Researcher: The target is the toxin RelE from Lactobacillaceae: MFDQRTAIALLGLINILENSSSLQDINALMIYNLHKLLGTKKGLYALDIGGRSSSYRLIVRPLDDNEDPTIDSENNLICFYKSIDVIRIEEVSKHYE

The starting antibody Fv is: VH: QVQLQESGPGLVKPSETLSLTCTVSGSSIGYYDWHWVRQPPGKGLEGLGVIDDEDNTNYNSALMSRVTISKDNSKSQVSLKMSSLTAADTAVYYCARIDIGYEIGVWGQGTTVTVSS VL: DIQMTQSPSSLSASLGDRVTISCSASQGILTFLNWYQQKPDGTVKLLIYYASYLESGVPSRFSGSGSGTDYTLTISSLQPEDIATYYCQQGLSLPFTFGGGTKLEIK

How does it sit?

Modeller: All structures and binding outcomes here are predictions, not measurements. H: and L: mark the binder's heavy and light chains, each numbered sequentially; unprefixed residues are the target's. L:Y49, L:Y50, L:Y53, L:F32 and L:L30 cover the helical stretch from R5 to N19. Heavy-chain loops meet G50 through S53, while H:Y102, L:L94 and L:F96 gather around I31. Salt bridges join H:E103 and L:E55 to R5, and H:D53 to R52.

Researcher: What do L:F32I and L:Y50L together do to affinity?

Modeller: They lower predicted affinity sharply. The original rings cover I8, L11, G12 and I16, and smaller aliphatic chains may cover that surface poorly. The mutant cannot be placed reliably, so its contacts are unknown.

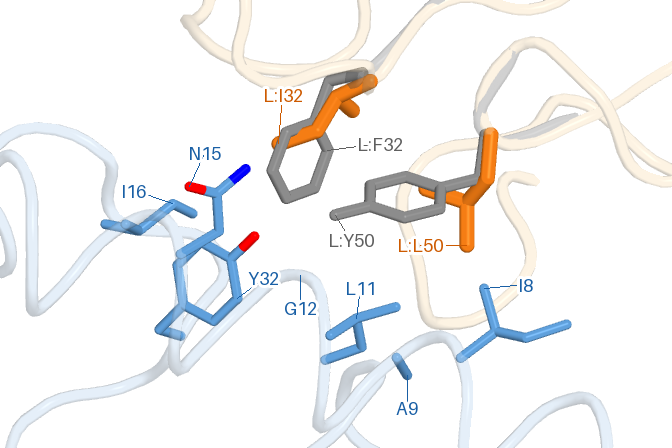
L:F32I and L:Y50L overlaid on the earlier pose near I8, G12 and I16, with old side chains gray, new ones orange and target residues blue. Only one of the repeated predictions is pictured each time, with dashes for its possible hydrogen bonds; a bond that most other predictions lack is treated as absent in the text.

Researcher: Does the H:D33L, L:S93K mutant lose affinity?

Modeller: No, it gains a great deal in prediction and becomes the incumbent. In CDR-H1, an aspartate that only grazes I31 gives way to a leucine nestled against it, plausibly a better partner for a hydrophobic side chain. L:K93 makes no lasting contact, where serine brushed L29, though neither mutation is tested alone.

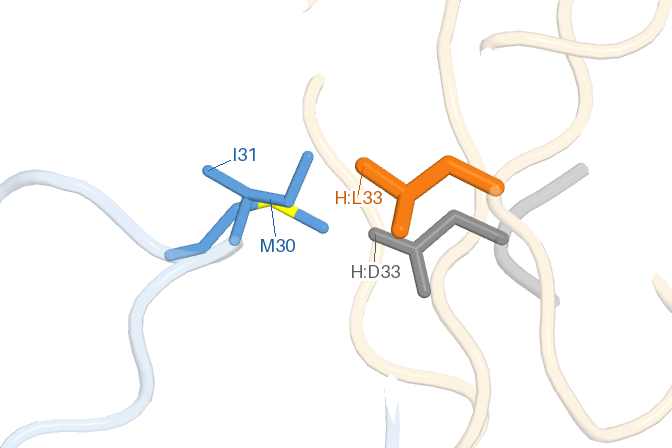
H:D33L beside M30 and I31.

Researcher: Assume H:E103T and L:L92Y are introduced. Is binding predicted to drop?

Modeller: No, it is predicted to rise, and both carry forward. H:T103 hydrogen-bonds to R5 in place of the salt bridge, and L:Y92 keeps the contact with I16. New backbone hydrogen bonds from H:I100 to R5 and H:G101 to G50 suggest that CDR-H3 seats better.

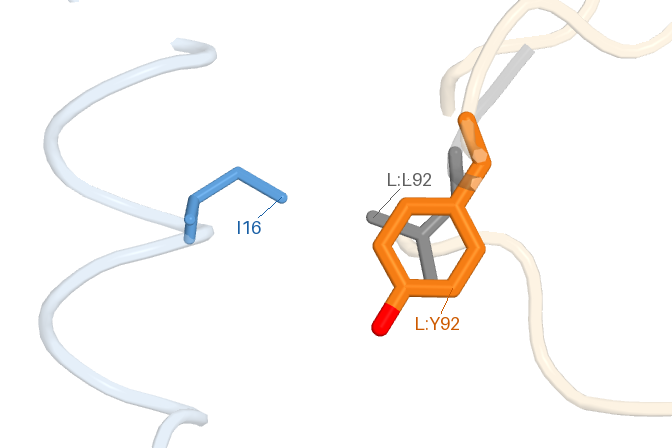
L:L92Y beside I16.

Researcher: Is L:F96L better, worse or a tie?

Modeller: Far worse, by prediction, with no dependable pose. This CDR-L3 phenylalanine only skims I31 in the incumbent, so contacts don't explain the loss. The ring may support the surrounding loops.

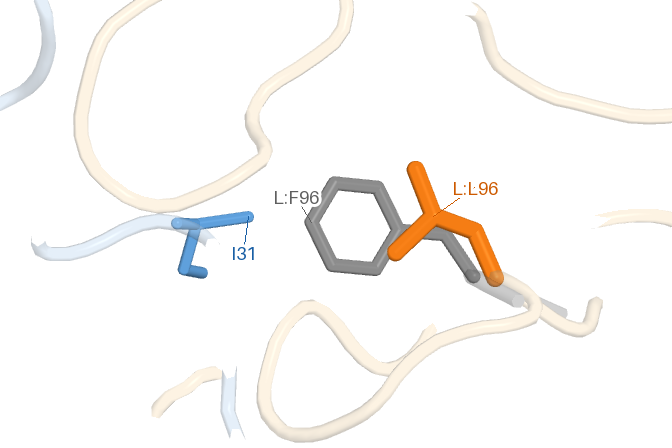
L:F96L overlaid on the earlier pose near I31.

Researcher: What is the expected outcome of L:L94I?

Modeller: Probably unchanged binding, so the incumbent stays. Both isomers rest against M30 and I31, which apparently accept either shape.

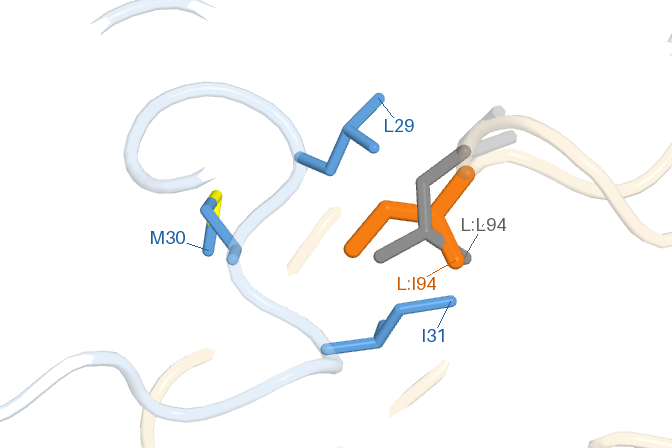
L:L94I near L29, M30 and I31.

Researcher: Are H:I100Q and L:Y53T likely to be harmful?

Modeller: Yes, the pair is predicted to weaken binding. Glutamine adds a hydrogen bond to T6 but gives up isoleucine's packing against R5 and S54. In CDR-L2, threonine touches Q4 where tyrosine covered I8. The new polar contact seemingly cannot repay the lost packing.

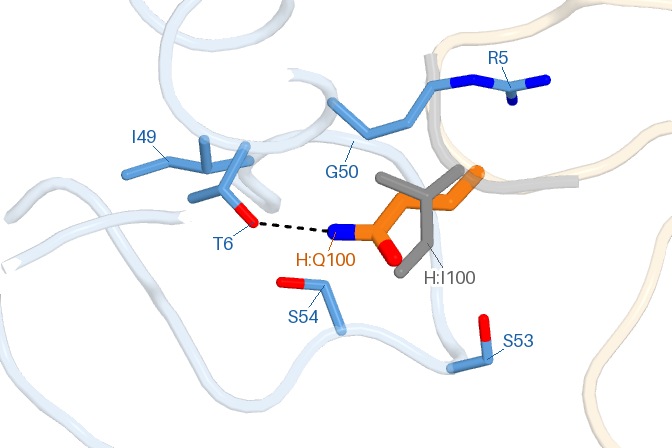
H:I100Q near R5, T6, G50 and S54.

Researcher: What do H:Y102K and L:Y49F do to affinity?

Modeller: They lower it in the model. Lysine still reaches I31 and Y32 but loses tyrosine's hydrogen bonds to the I31 and G51 backbone. At framework position L:49, removing the hydroxyl removes a bond to Q4. L:L94 also leaves I31. Either mutation could be responsible.

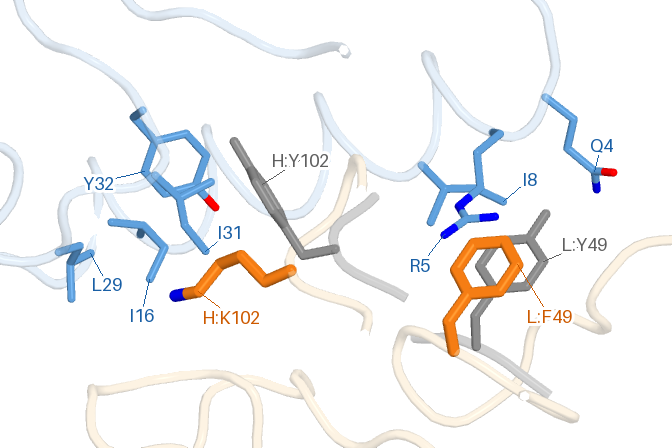
H:Y102K and L:Y49F near Q4, R5, I8, I31 and Y32.

Researcher: Does the H:Y102S mutant lose affinity?

Modeller: No, predicted affinity is preserved, and the incumbent stays. Serine gives up those same backbone bonds and hardly reaches I31 or Y32. New contacts from H:I100 to T6 and A9 may compensate. The previous loss therefore more likely reflects lysine itself or L:Y49F than the missing ring.

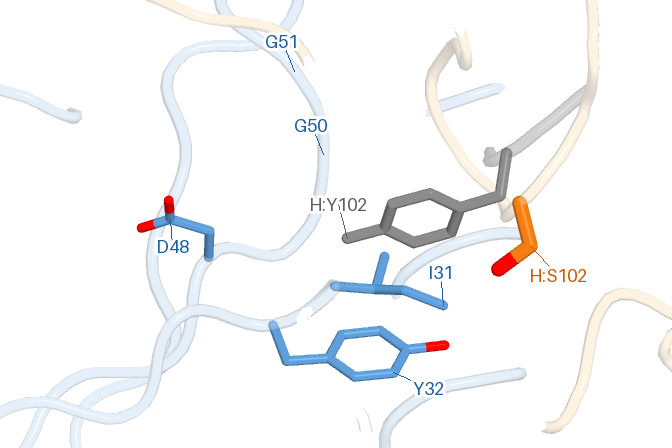
H:Y102S near I31, Y32, G50 and G51.

Researcher: With L:L30N and L:L94V, is binding predicted to drop?

Modeller: Yes, steeply. In CDR-L1, asparagine stays against I16 and hydrogen-bonds to N19, but leucine's packing against N19 and its backbone bond to N15 disappear. Valine still meets M30 and I31. That points toward L:L30N, without isolating it.

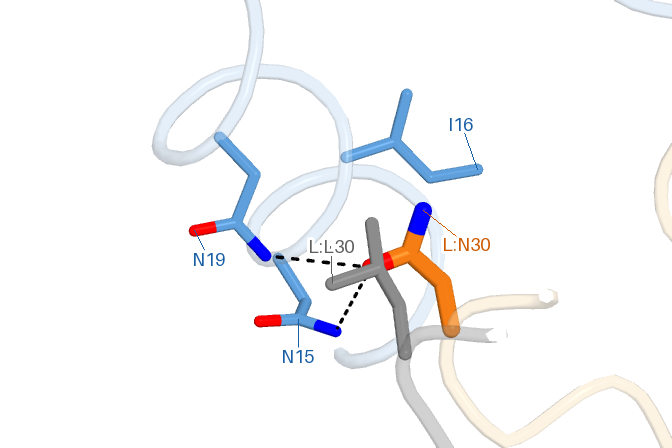
L:L30N near N15, I16 and N19.

Researcher: How would you tag L:Y50F: better, worse or tie?

Modeller: Worse, as predicted. The ring still covers I8, L11 and G12, but the hydroxyl's bond to N15 goes, as does the one from the L:L30 backbone. This single mutation suggests that the hydroxyl helps secure the light chain at N15.

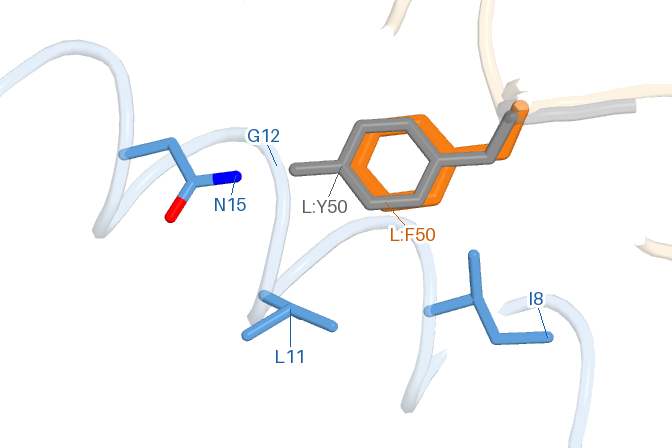
L:Y50F near I8, L11, G12 and N15.

Researcher: What should we expect from H:I100V with L:F32D?

Modeller: Probably much diminished binding. The shorter valine keeps its backbone bond to R5 but no longer packs against R5 or S54. Aspartate abandons G12 and I16 and merely brushes the target's Y32. A carboxylate likely suits that nonpolar patch badly, though both mutations remove packing.

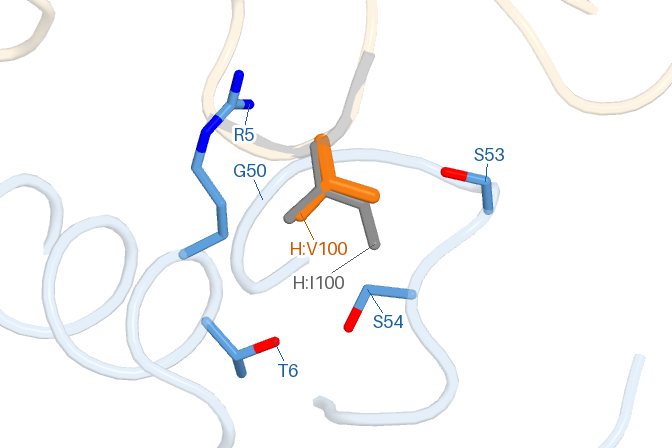
H:I100V near R5, G50 and S54.

Researcher: Is H:G101S with L:Y53N likely to hurt?

Modeller: Yes, likely harmful to predicted binding. Serine keeps the backbone bond to G50, and asparagine still touches I8. Elsewhere, the H:Y102 bond to I31 and the L:Y49 bond to Q4 vanish, while H:D52 gains a salt bridge to R52. A subtle shift in fit may be the cause.

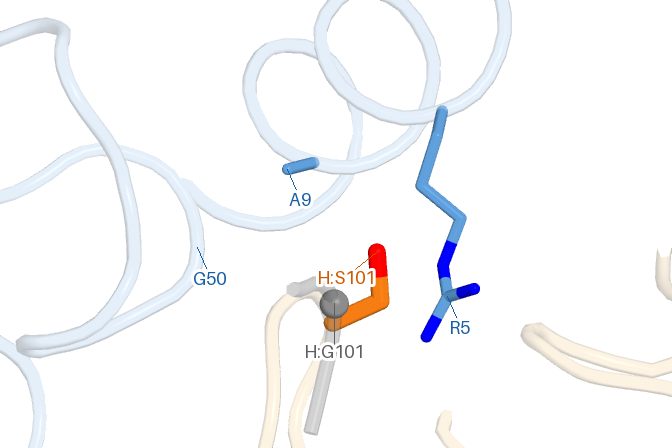
H:G101S near R5, A9 and G50.

Researcher: What does L:G91N do to affinity?

Modeller: It raises predicted affinity, making a new incumbent. Glycine has no stable target contact, asparagine only grazes I31, and H:D52 loses touch with M30. Contacts don't explain the gain; perhaps the side chain steadies CDR-L3.

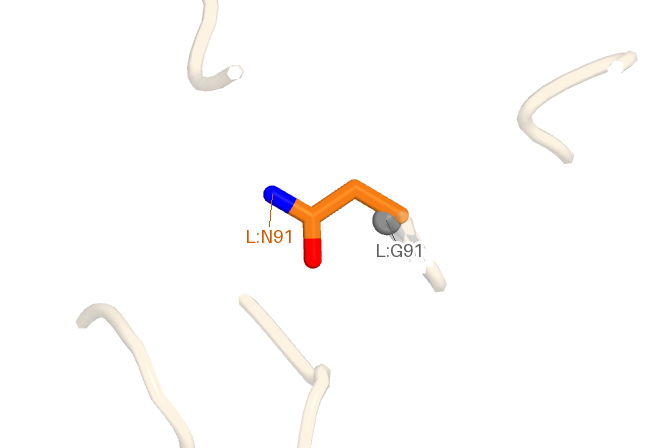
L:G91N, with no target residue close enough to draw.

Researcher: Does the H:Y31E, H:T103E mutant lose affinity?

Modeller: Yes, the model has affinity falling. H:E31 keeps tyrosine's contacts with S53. H:E103 restores the salt bridge to R5 and H:D99 adds another, but the backbone bonds from H:I100 and H:G101 are lost. They arrived with H:T103, which suggests that loop seating matters more than added charge pairing.

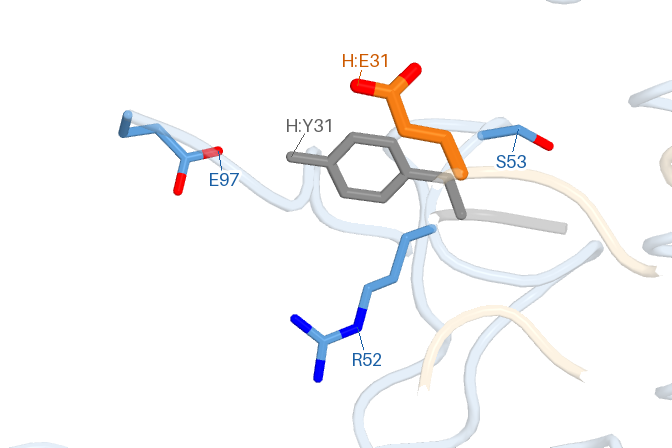
H:Y31E near R52, S53 and E97.

Researcher: Suppose L:L30P and L:Y92F go in. Does predicted binding drop?

Modeller: Yes, it drops. Proline keeps the backbone bond to N15 but pulls away from I16 and N19, while L:F92 stays against I16. Losing leucine's reach is the likelier cause, though unproven.

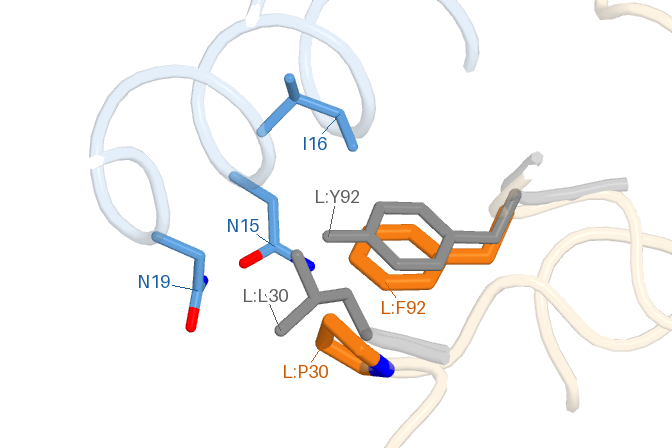
L:L30P and L:Y92F near N15, I16 and N19.

Researcher: Which design is best overall?

Modeller: The one carrying H:D33L, H:E103T, L:G91N, L:L92Y and L:S93K. Its modelled interface is confident, and it is predicted to bind far better than the start.

Its sequence is: VH: QVQLQESGPGLVKPSETLSLTCTVSGSSIGYYLWHWVRQPPGKGLEGLGVIDDEDNTNYNSALMSRVTISKDNSKSQVSLKMSSLTAADTAVYYCARIDIGYTIGVWGQGTTVTVSS VL: DIQMTQSPSSLSASLGDRVTISCSASQGILTFLNWYQQKPDGTVKLLIYYASYLESGVPSRFSGSGSGTDYTLTISSLQPEDIATYYCQQNYKLPFTFGGGTKLEIK

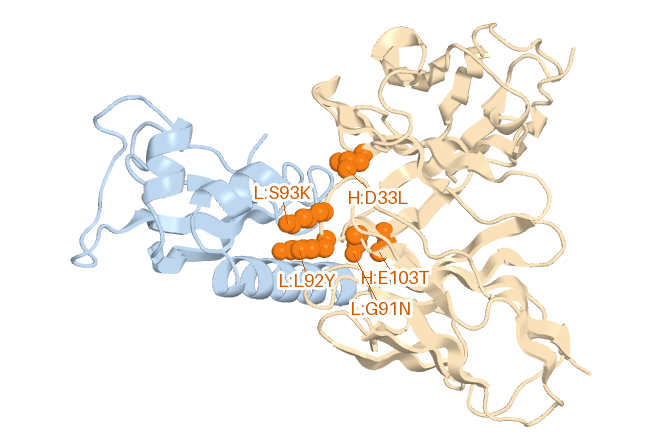
The final complex, with the target pale blue, the binder pale orange and side chains that differ from the start as orange spheres.

Researcher: What does this target want from a binder?

Modeller: Along the helical stretch, the predictions favor broad, largely nonpolar side chains: L:F32, L:Y53, L:L30 and L:Y50, whose hydroxyl reaches N15. Around I31 they favor L:F96, leucine or isoleucine at L:94, and asparagine over glycine at L:91. With the caveat that they come from paired mutations, they also favor leucine at H:33, and H:I100 with H:T103 to seat CDR-H3 against R5 and G50.

H:Y102 can shrink to serine despite its many contacts, whereas lightly touching L:F96 cannot become leucine without a large predicted loss. Avoid smaller or charged replacements along the helix, and avoid trading backbone hydrogen bonds for extra salt bridges to R5.